Mutating a minibinder against a SpoIIAA-like protein

The target is a SpoIIAA-like protein from Pontibacter.

Target sequence: MVYFQTDYLLLEYHAASHVLLSQWYGKCSSLQYRQALIRLIRLARELGAPYTITDSRLLSPLDPDDLAWTRDVYVQAFSQLPLKRFASLNPFDPAASRQIQQVFASRPHPLPFETREFDDLTSAYDWLTSEE

Starting binder: HNLTPKEKREAADAEMISYSISGIELIIIMLPINPDKAAKAVEDLIKMIAKHPRNKLLRKVRKKLKKILKLVQKGDPKAKKDLEKLAKEIKAAQ

Co-folded model of the target and the binder:
Amino acid sequence: MVYFQTDYLLLEYHAASHVLLSQWYGKCSSLQYRQALIRLIRLARELGAPYTITDSRLLSPLDPDDLAWTRDVYVQAFSQLPLKRFASLNPFDPAASRQIQQVFASRPHPLPFETREFDDLTSAYDWLTSEE
Amino acid sequence: HNLTPKEKREAADAEMISYSISGIELIIIMLPINPDKAAKAVEDLIKMIAKHPRNKLLRKVRKKLKKILKLVQKGDPKAKKDLEKLAKEIKAAQ
Repeated sequence: MVYFQTDYLLLEYHAASHVLLSQWYGKCSSLQYRQALIRLIRLARELGAPYTITDSRLLSPLDPDDLAWTRDVYVQAFSQLPLKRFASLNPFDPAASRQIQQVFASRPHPLPFETREFDDLTSAYDWLTSEE
Repeated sequence: HNLTPKEKREAADAEMISYSISGIELIIIMLPINPDKAAKAVEDLIKMIAKHPRNKLLRKVRKKLKKILKLVQKGDPKAKKDLEKLAKEIKAAQ
């Protein structure tokens, strides 16, 4: 079921596999970016989704203020989701990839659920759903 | 497309009003987890709202968030109640 679709984000829940997928494309405004991430938090909580994929392969670099907000605000709320596993596909853009790495490297504690990086969606899905 | 400058400003204000509700709800989630980061989130929201100086509702919201920021910085438990009340006021004013 597609919950949100724009030119910069597809947010889809795969009920059979219990996977919440977000796929990011290009660049959007700061308000669009932040509100979309808050929507993701709310949706994950409402669905009780145990597995998430963030596909950032086509994500453009963030403005510095949005990067700081992601690091200081968003990731704190994300860490409180009752997830079992989180799969991430890193940006192709080197600047965007460094930003994502810095967001997670700046944490004082690792995320409280299993996390892995993948190069493709098939591998991410296989890992997320492999436990049973 | 052919939006006037006033229409563009009104659309931007409406988007910021919607974001303010979401931003407050996220701050409420953060407050028991990490009060220092919650305070930074309030400061950031105040800063973003300040970019909309002509909107009456957003000016009122900014003033209330400045008072709430002081409560968060003191660790005052009233901060959560005031944030919840503010989110409801914004929703009602839409």

Every structure and every verdict on binding here comes from a computed prediction, not a measurement.

Candidate 1. Y19E, in the binder's first helix, is predicted to be strongly deleterious. Tyr19 lies against the target's Leu31, Arg34 and Gln35, whereas the glutamate variant has no reliable docked position. Pairing an acid with Arg34 might look attractive, but the likely cost is the broad ring that covers this patch. The starting binder remains the parent sequence.

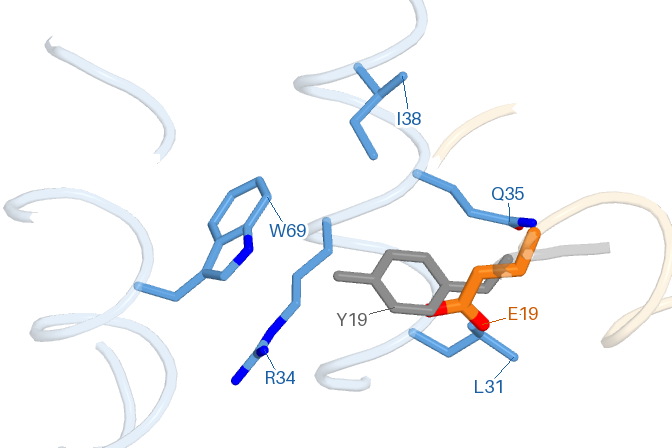
Y19E with target Leu31, Arg34, Gln35, Ile38 and Trp69, showing the old side chain in gray, the new one in orange and the target's residues in blue. Each close-up shows one of several predicted models, with close polar atoms joined by dashes; the text counts only contacts that most of the models share.

Candidate 2. With G23M, one turn further along, computed binding goes up sharply. Glycine only grazes the target's Ile38, while methionine rests on both Ile38 and Trp69, probably filling a hydrophobic space that was empty. The binder's Tyr19 also gains hydrogen bonds to target Arg34 and Trp69, although its Leu26 loses contact with Ile38. G23M is carried forward.

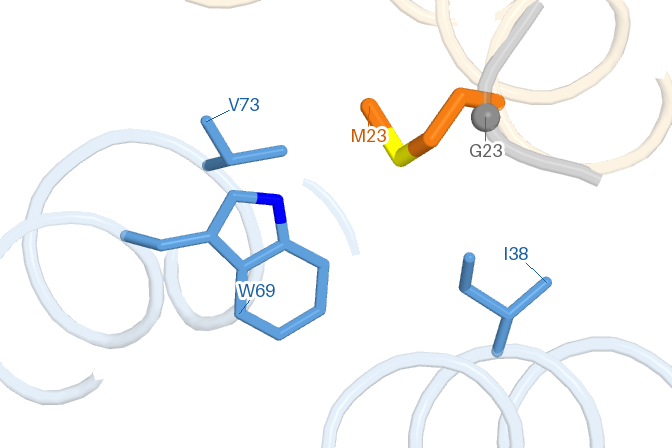
G23M beside the target's Ile38, Trp69 and Val73.

Candidate 3. The combination of M23A, K47E and M48Q is predicted to bind far worse and is dropped. Ala23 hardly reaches the target's Ile38 and gives up Trp69. On the binder's second helix, Glu47 loses the salt bridge that lysine makes with target Asp65, and Gln48 only brushes target Leu31 and Arg34, where methionine packs. The hydrogen bonds from binder Tyr19 disappear too. Each mutation removes something plausibly useful, so none can be singled out.

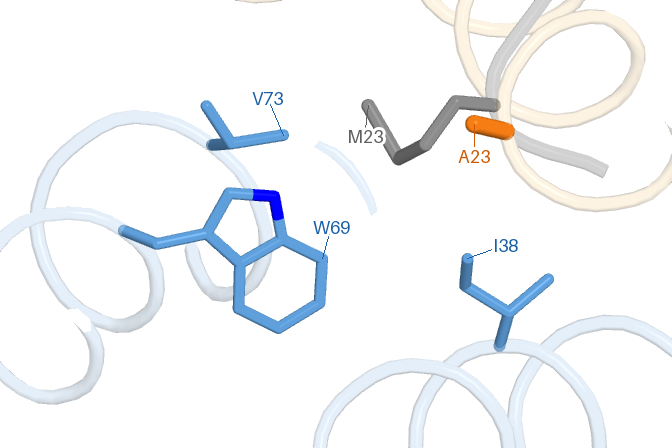
M23A with target Ile38, Trp69 and Val73.

Candidate 4. Together, K6R, Y19F and M23E send computed binding steeply down, leaving the parent sequence unchanged. No trustworthy complex emerges, so the clues lie in the old contacts. Binder Lys6 has no lasting partner on the target. Phe19 lacks the hydroxyl available for hydrogen bonding to target Arg34 and Trp69, and Glu23 would put a charge against target Ile38 and Trp69. Either could be costly, but their effects are not separated.

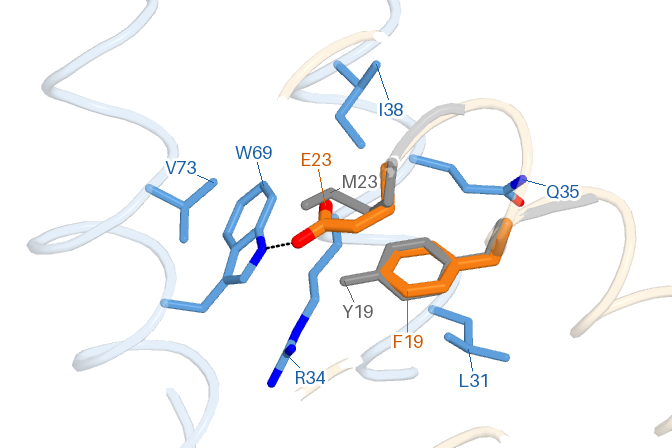
Y19F and M23E among target Leu31, Arg34, Gln35, Ile38, Trp69 and Val73.

Candidate 5. I24T, E25Q and A41S are predicted to be beneficial as a set, and all three enter the parent sequence. Position 24 makes no consistent target contact before or after. Gln25 trades glutamate's salt bridge with target Arg42 for a hydrogen bond and packing, while Ser41, on the second helix, has less contact with target Val73 than alanine does. Elsewhere, binder Glu15 gains a hydrogen bond to target Ser29, and binder Leu26 and Ile29 settle against target Ile38 and Arg45, respectively. Binder Tyr19 loses its hydrogen bonds and its contact with Ile38. The gain may reflect a small shift across the interface and cannot be assigned to one mutation.

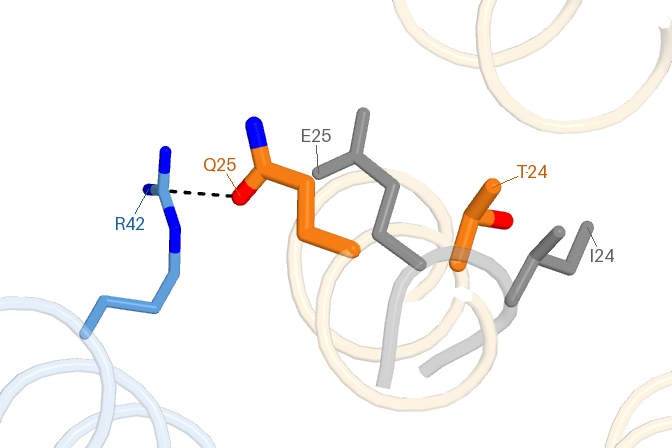
E25Q and I24T, shown with the target's Arg42.

Candidate 6. The Y19R variant is predicted to bind much worse and is not kept. Tyrosine still covers target Leu31, Arg34 and Gln35 in the parent sequence, but with arginine the binder cannot be placed with confidence. Repulsion from Arg34 may contribute. Since glutamate also fares badly here, the simpler inference is that a flexible, charged side chain of either sign is a poor substitute for the ring.

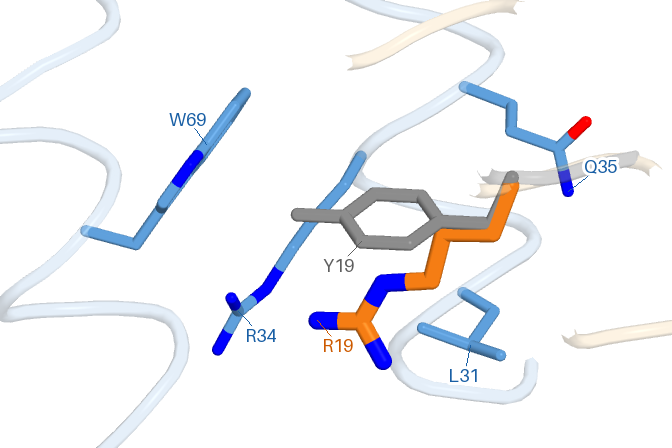
Y19R laid onto the earlier design's pose, with target Leu31, Arg34, Gln35 and Trp69.

Candidate 7. I29Q, late in the first helix, lowers computed binding greatly, so Ile29 stays. Isoleucine packs against target Arg45, and glutamine hydrogen bonds to it instead. Arginine has a long nonpolar stem, and covering it may be worth more than a polar bond that competes with water. The binder also loses hydrogen bonds to target Ser29 and the Asp72 backbone, plus packing on Arg42. Renewed contacts from its own Tyr19 and Met23 apparently do not compensate.

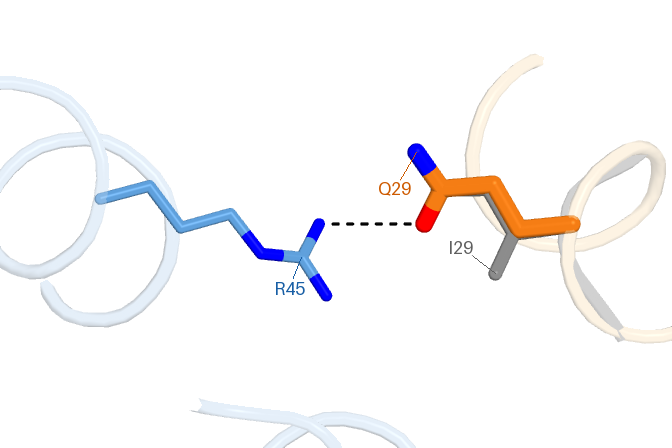
I29Q beside target Arg45, with the old binder laid onto the new pose.

Candidate 8. M16N is predicted to be highly deleterious and is discarded. Met16, on the first helix, sits against target Leu31, which the shorter, polar asparagine scarcely reaches. Binder Glu15 also loses its hydrogen bond to target Ser29, though binder Leu26 picks up target Trp69. Leu31 seems to need a hydrophobic partner at this position.

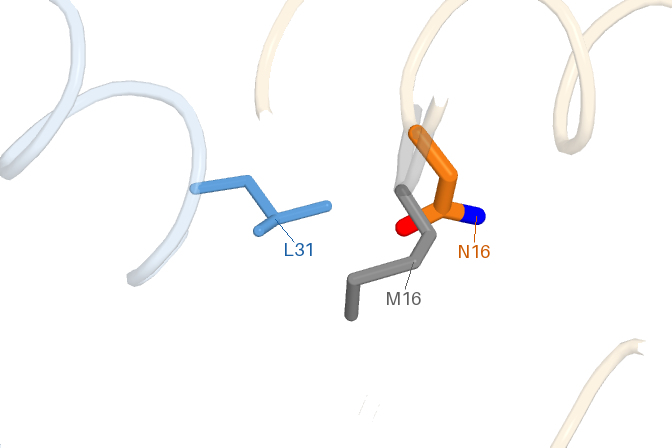
M16N next to the target's Leu31.

Candidate 9. Combining E15W, L26W and K37N produces a large fall in computed binding, and none is retained. In the parent sequence, Glu15 meets target Ser29 and Leu31, Leu26 lies on target Ile38, and Lys37 hydrogen bonds to the backbone of target Asp72. The variant has no dependable pose to compare. Crowding by the tryptophans and loss of hydrogen bonds are both possible, but the contacts cannot decide between them.

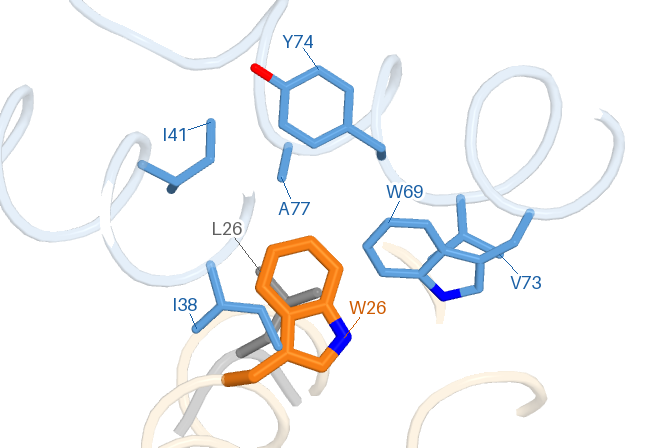
L26W with target Ile38, Ile41, Trp69, Val73, Tyr74 and Ala77.

Candidate 10. N34D, in the loop after the first helix, is predicted to be neutral. Both side chains hydrogen bond to target Gln76, and aspartate adds some packing against it. Their similar size and the preserved bond probably explain why the charge matters so little. The parent sequence keeps Asn34.

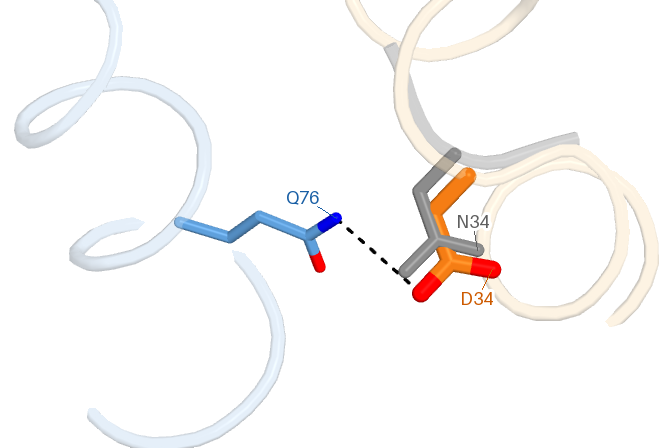
N34D beside the target's Gln76.

Candidate 11. With Q25K, the binder is predicted to bind far worse, so Gln25 remains. Lysine still lies against target Arg42, but it loses glutamine's hydrogen bond and brings a positive charge close to another. Glutamate and glutamine can both accept hydrogen bonds from arginine and lysine cannot, so repulsion and the missing bond are the likely causes.

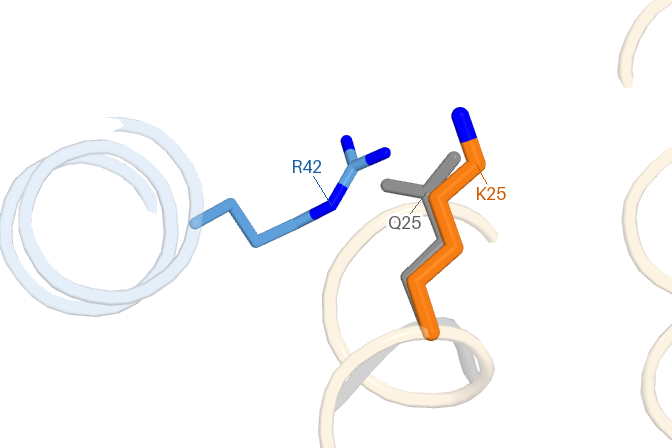
Q25K next to the target's Arg42.

Candidate 12. M23I leaves computed binding about where it is. In the current parent sequence Met23 packs against target Trp69, and isoleucine reaches both Trp69 and Ile38 without a clear benefit. Taken with the gain over glycine, this suggests that hydrophobic bulk matters more here than exact shape. Met23 is retained.

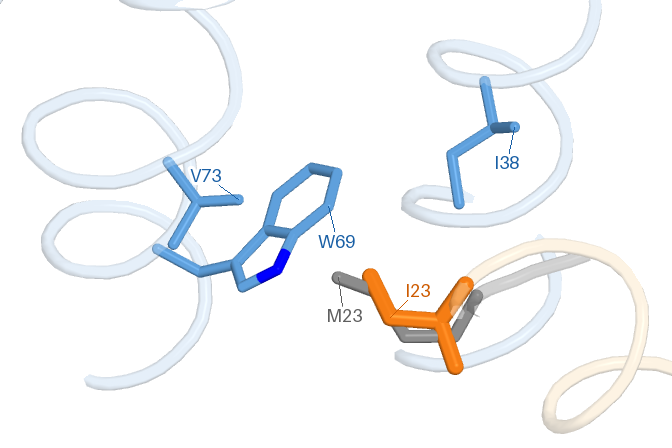
M23I with target Ile38, Trp69 and Val73.

Candidate 13. Y19R, M30A and N34M are jointly predicted to be very deleterious and are set aside. No convincing docked arrangement is found. The mutations replace side chains that cover the target's Leu31, Arg34 and Gln35 patch, rest on its Val73, and hydrogen bond to its Gln76, respectively. Y19R alone causes a large drop in the same parent sequence, so this says little about the other two.

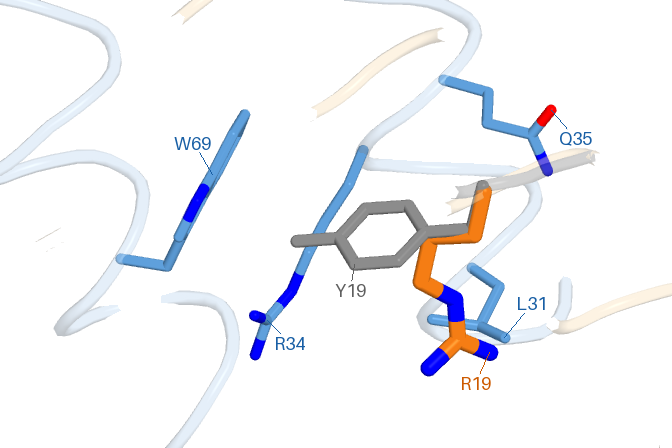
Y19R in this variant, laid onto the earlier design's pose near target Leu31, Arg34, Gln35 and Trp69.

Candidate 14. L26F is predicted to bind better and joins the parent sequence. Leucine contacts only Ile38 on the target, whereas phenylalanine reaches Ile38, Trp69, Val73, Tyr74 and Ala77. The ring appears to fill a hydrophobic groove between target helices. Nearby, binder Ser22, Met23 and Ile33 gain packing on target Gln35, Ile38 and Ala77, respectively. An aromatic residue therefore fits here, although tryptophan is never tested on its own.

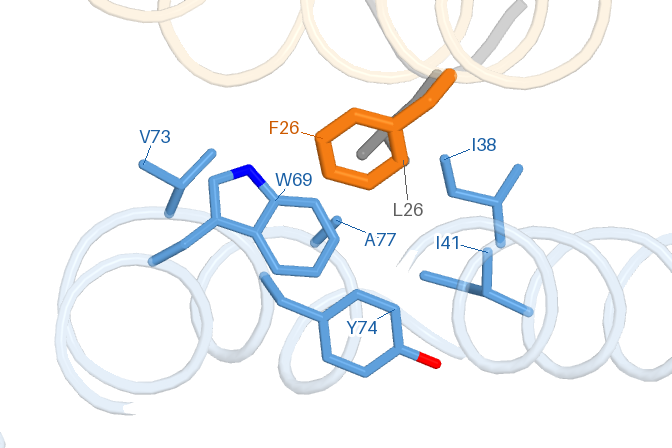
L26F among target Ile38, Ile41, Trp69, Val73, Tyr74 and Ala77.

Candidate 15. Computed binding goes down with S22G, and the serine stays. Ser22 fits against target Gln35 and Ile38, while glycine only skims Ile38. Even this small side chain seems to supply useful packing, and glycine may also make the first helix less stable.

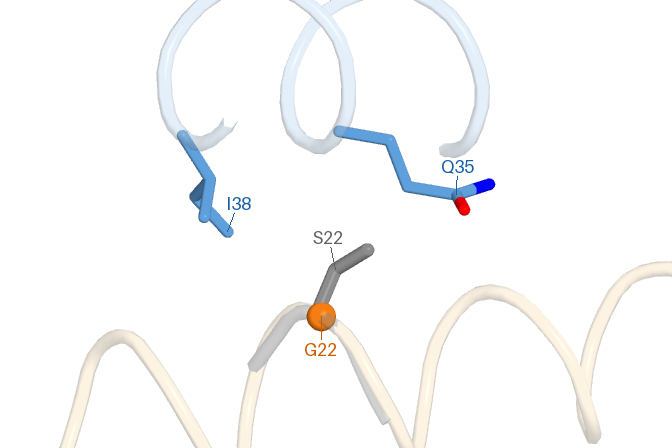
S22G beside the target's Gln35 and Ile38.

Candidate 16. M48V, on the second helix, is predicted to make essentially no difference and is not adopted. Met48 packs against target Leu31 and Arg34 in the starting binder, but by now has only a glancing contact with Leu31. Valine makes no persistent contact, and there is presumably little left to lose.

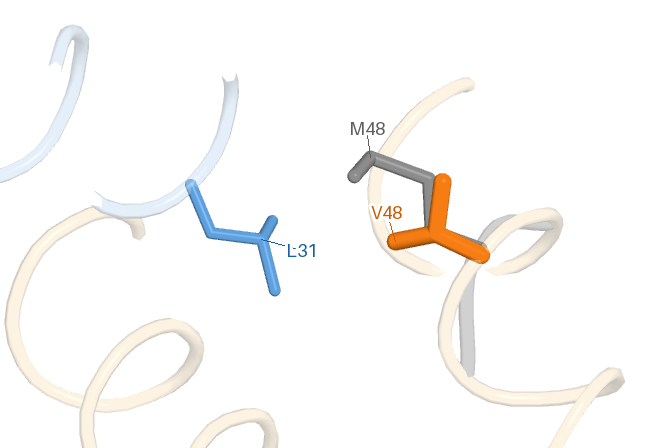
M48V with the target's Leu31.

The best design overall is candidate 14, which carries G23M, I24T, E25Q, L26F and A41S. It has a confidently modelled interface and is predicted to bind far better than the starting binder.

Final sequence: HNLTPKEKREAADAEMISYSISMTQFIIIMLPINPDKAAKSVEDLIKMIAKHPRNKLLRKVRKKLKKILKLVQKGDPKAKKDLEKLAKEIKAAQ

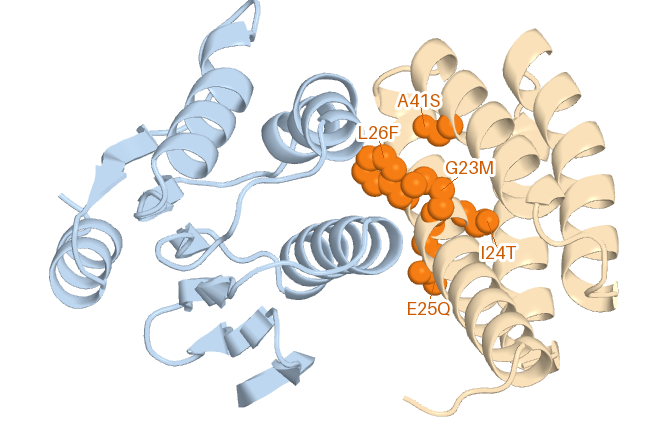
The whole final complex, with the target in pale blue, the binder in pale orange and the side chains that differ from the start as orange spheres.

For this target, the predictions favor a binder whose first helix presents a largely hydrophobic face. At its center, Phe26 spans the target's Ile38, Trp69, Val73, Tyr74 and Ala77, with methionine or isoleucine alongside at position 23. Binder Met16 covers target Leu31, Tyr19 covers target Leu31, Arg34 and Gln35, and Ser22 fits against target Gln35 and Ile38. The target's Arg45 is better served by isoleucine than glutamine at binder position 29, while its Arg42 suits a hydrogen bond acceptor such as Gln25.

There is some freedom at the binder's edges, with asparagine or aspartate at 34 and methionine or valine at 48. The predictions argue against a charged residue at 19, a positive charge at 25, glycine at 22 or 23, and polar amides in place of the hydrophobic side chains at 16 and 29.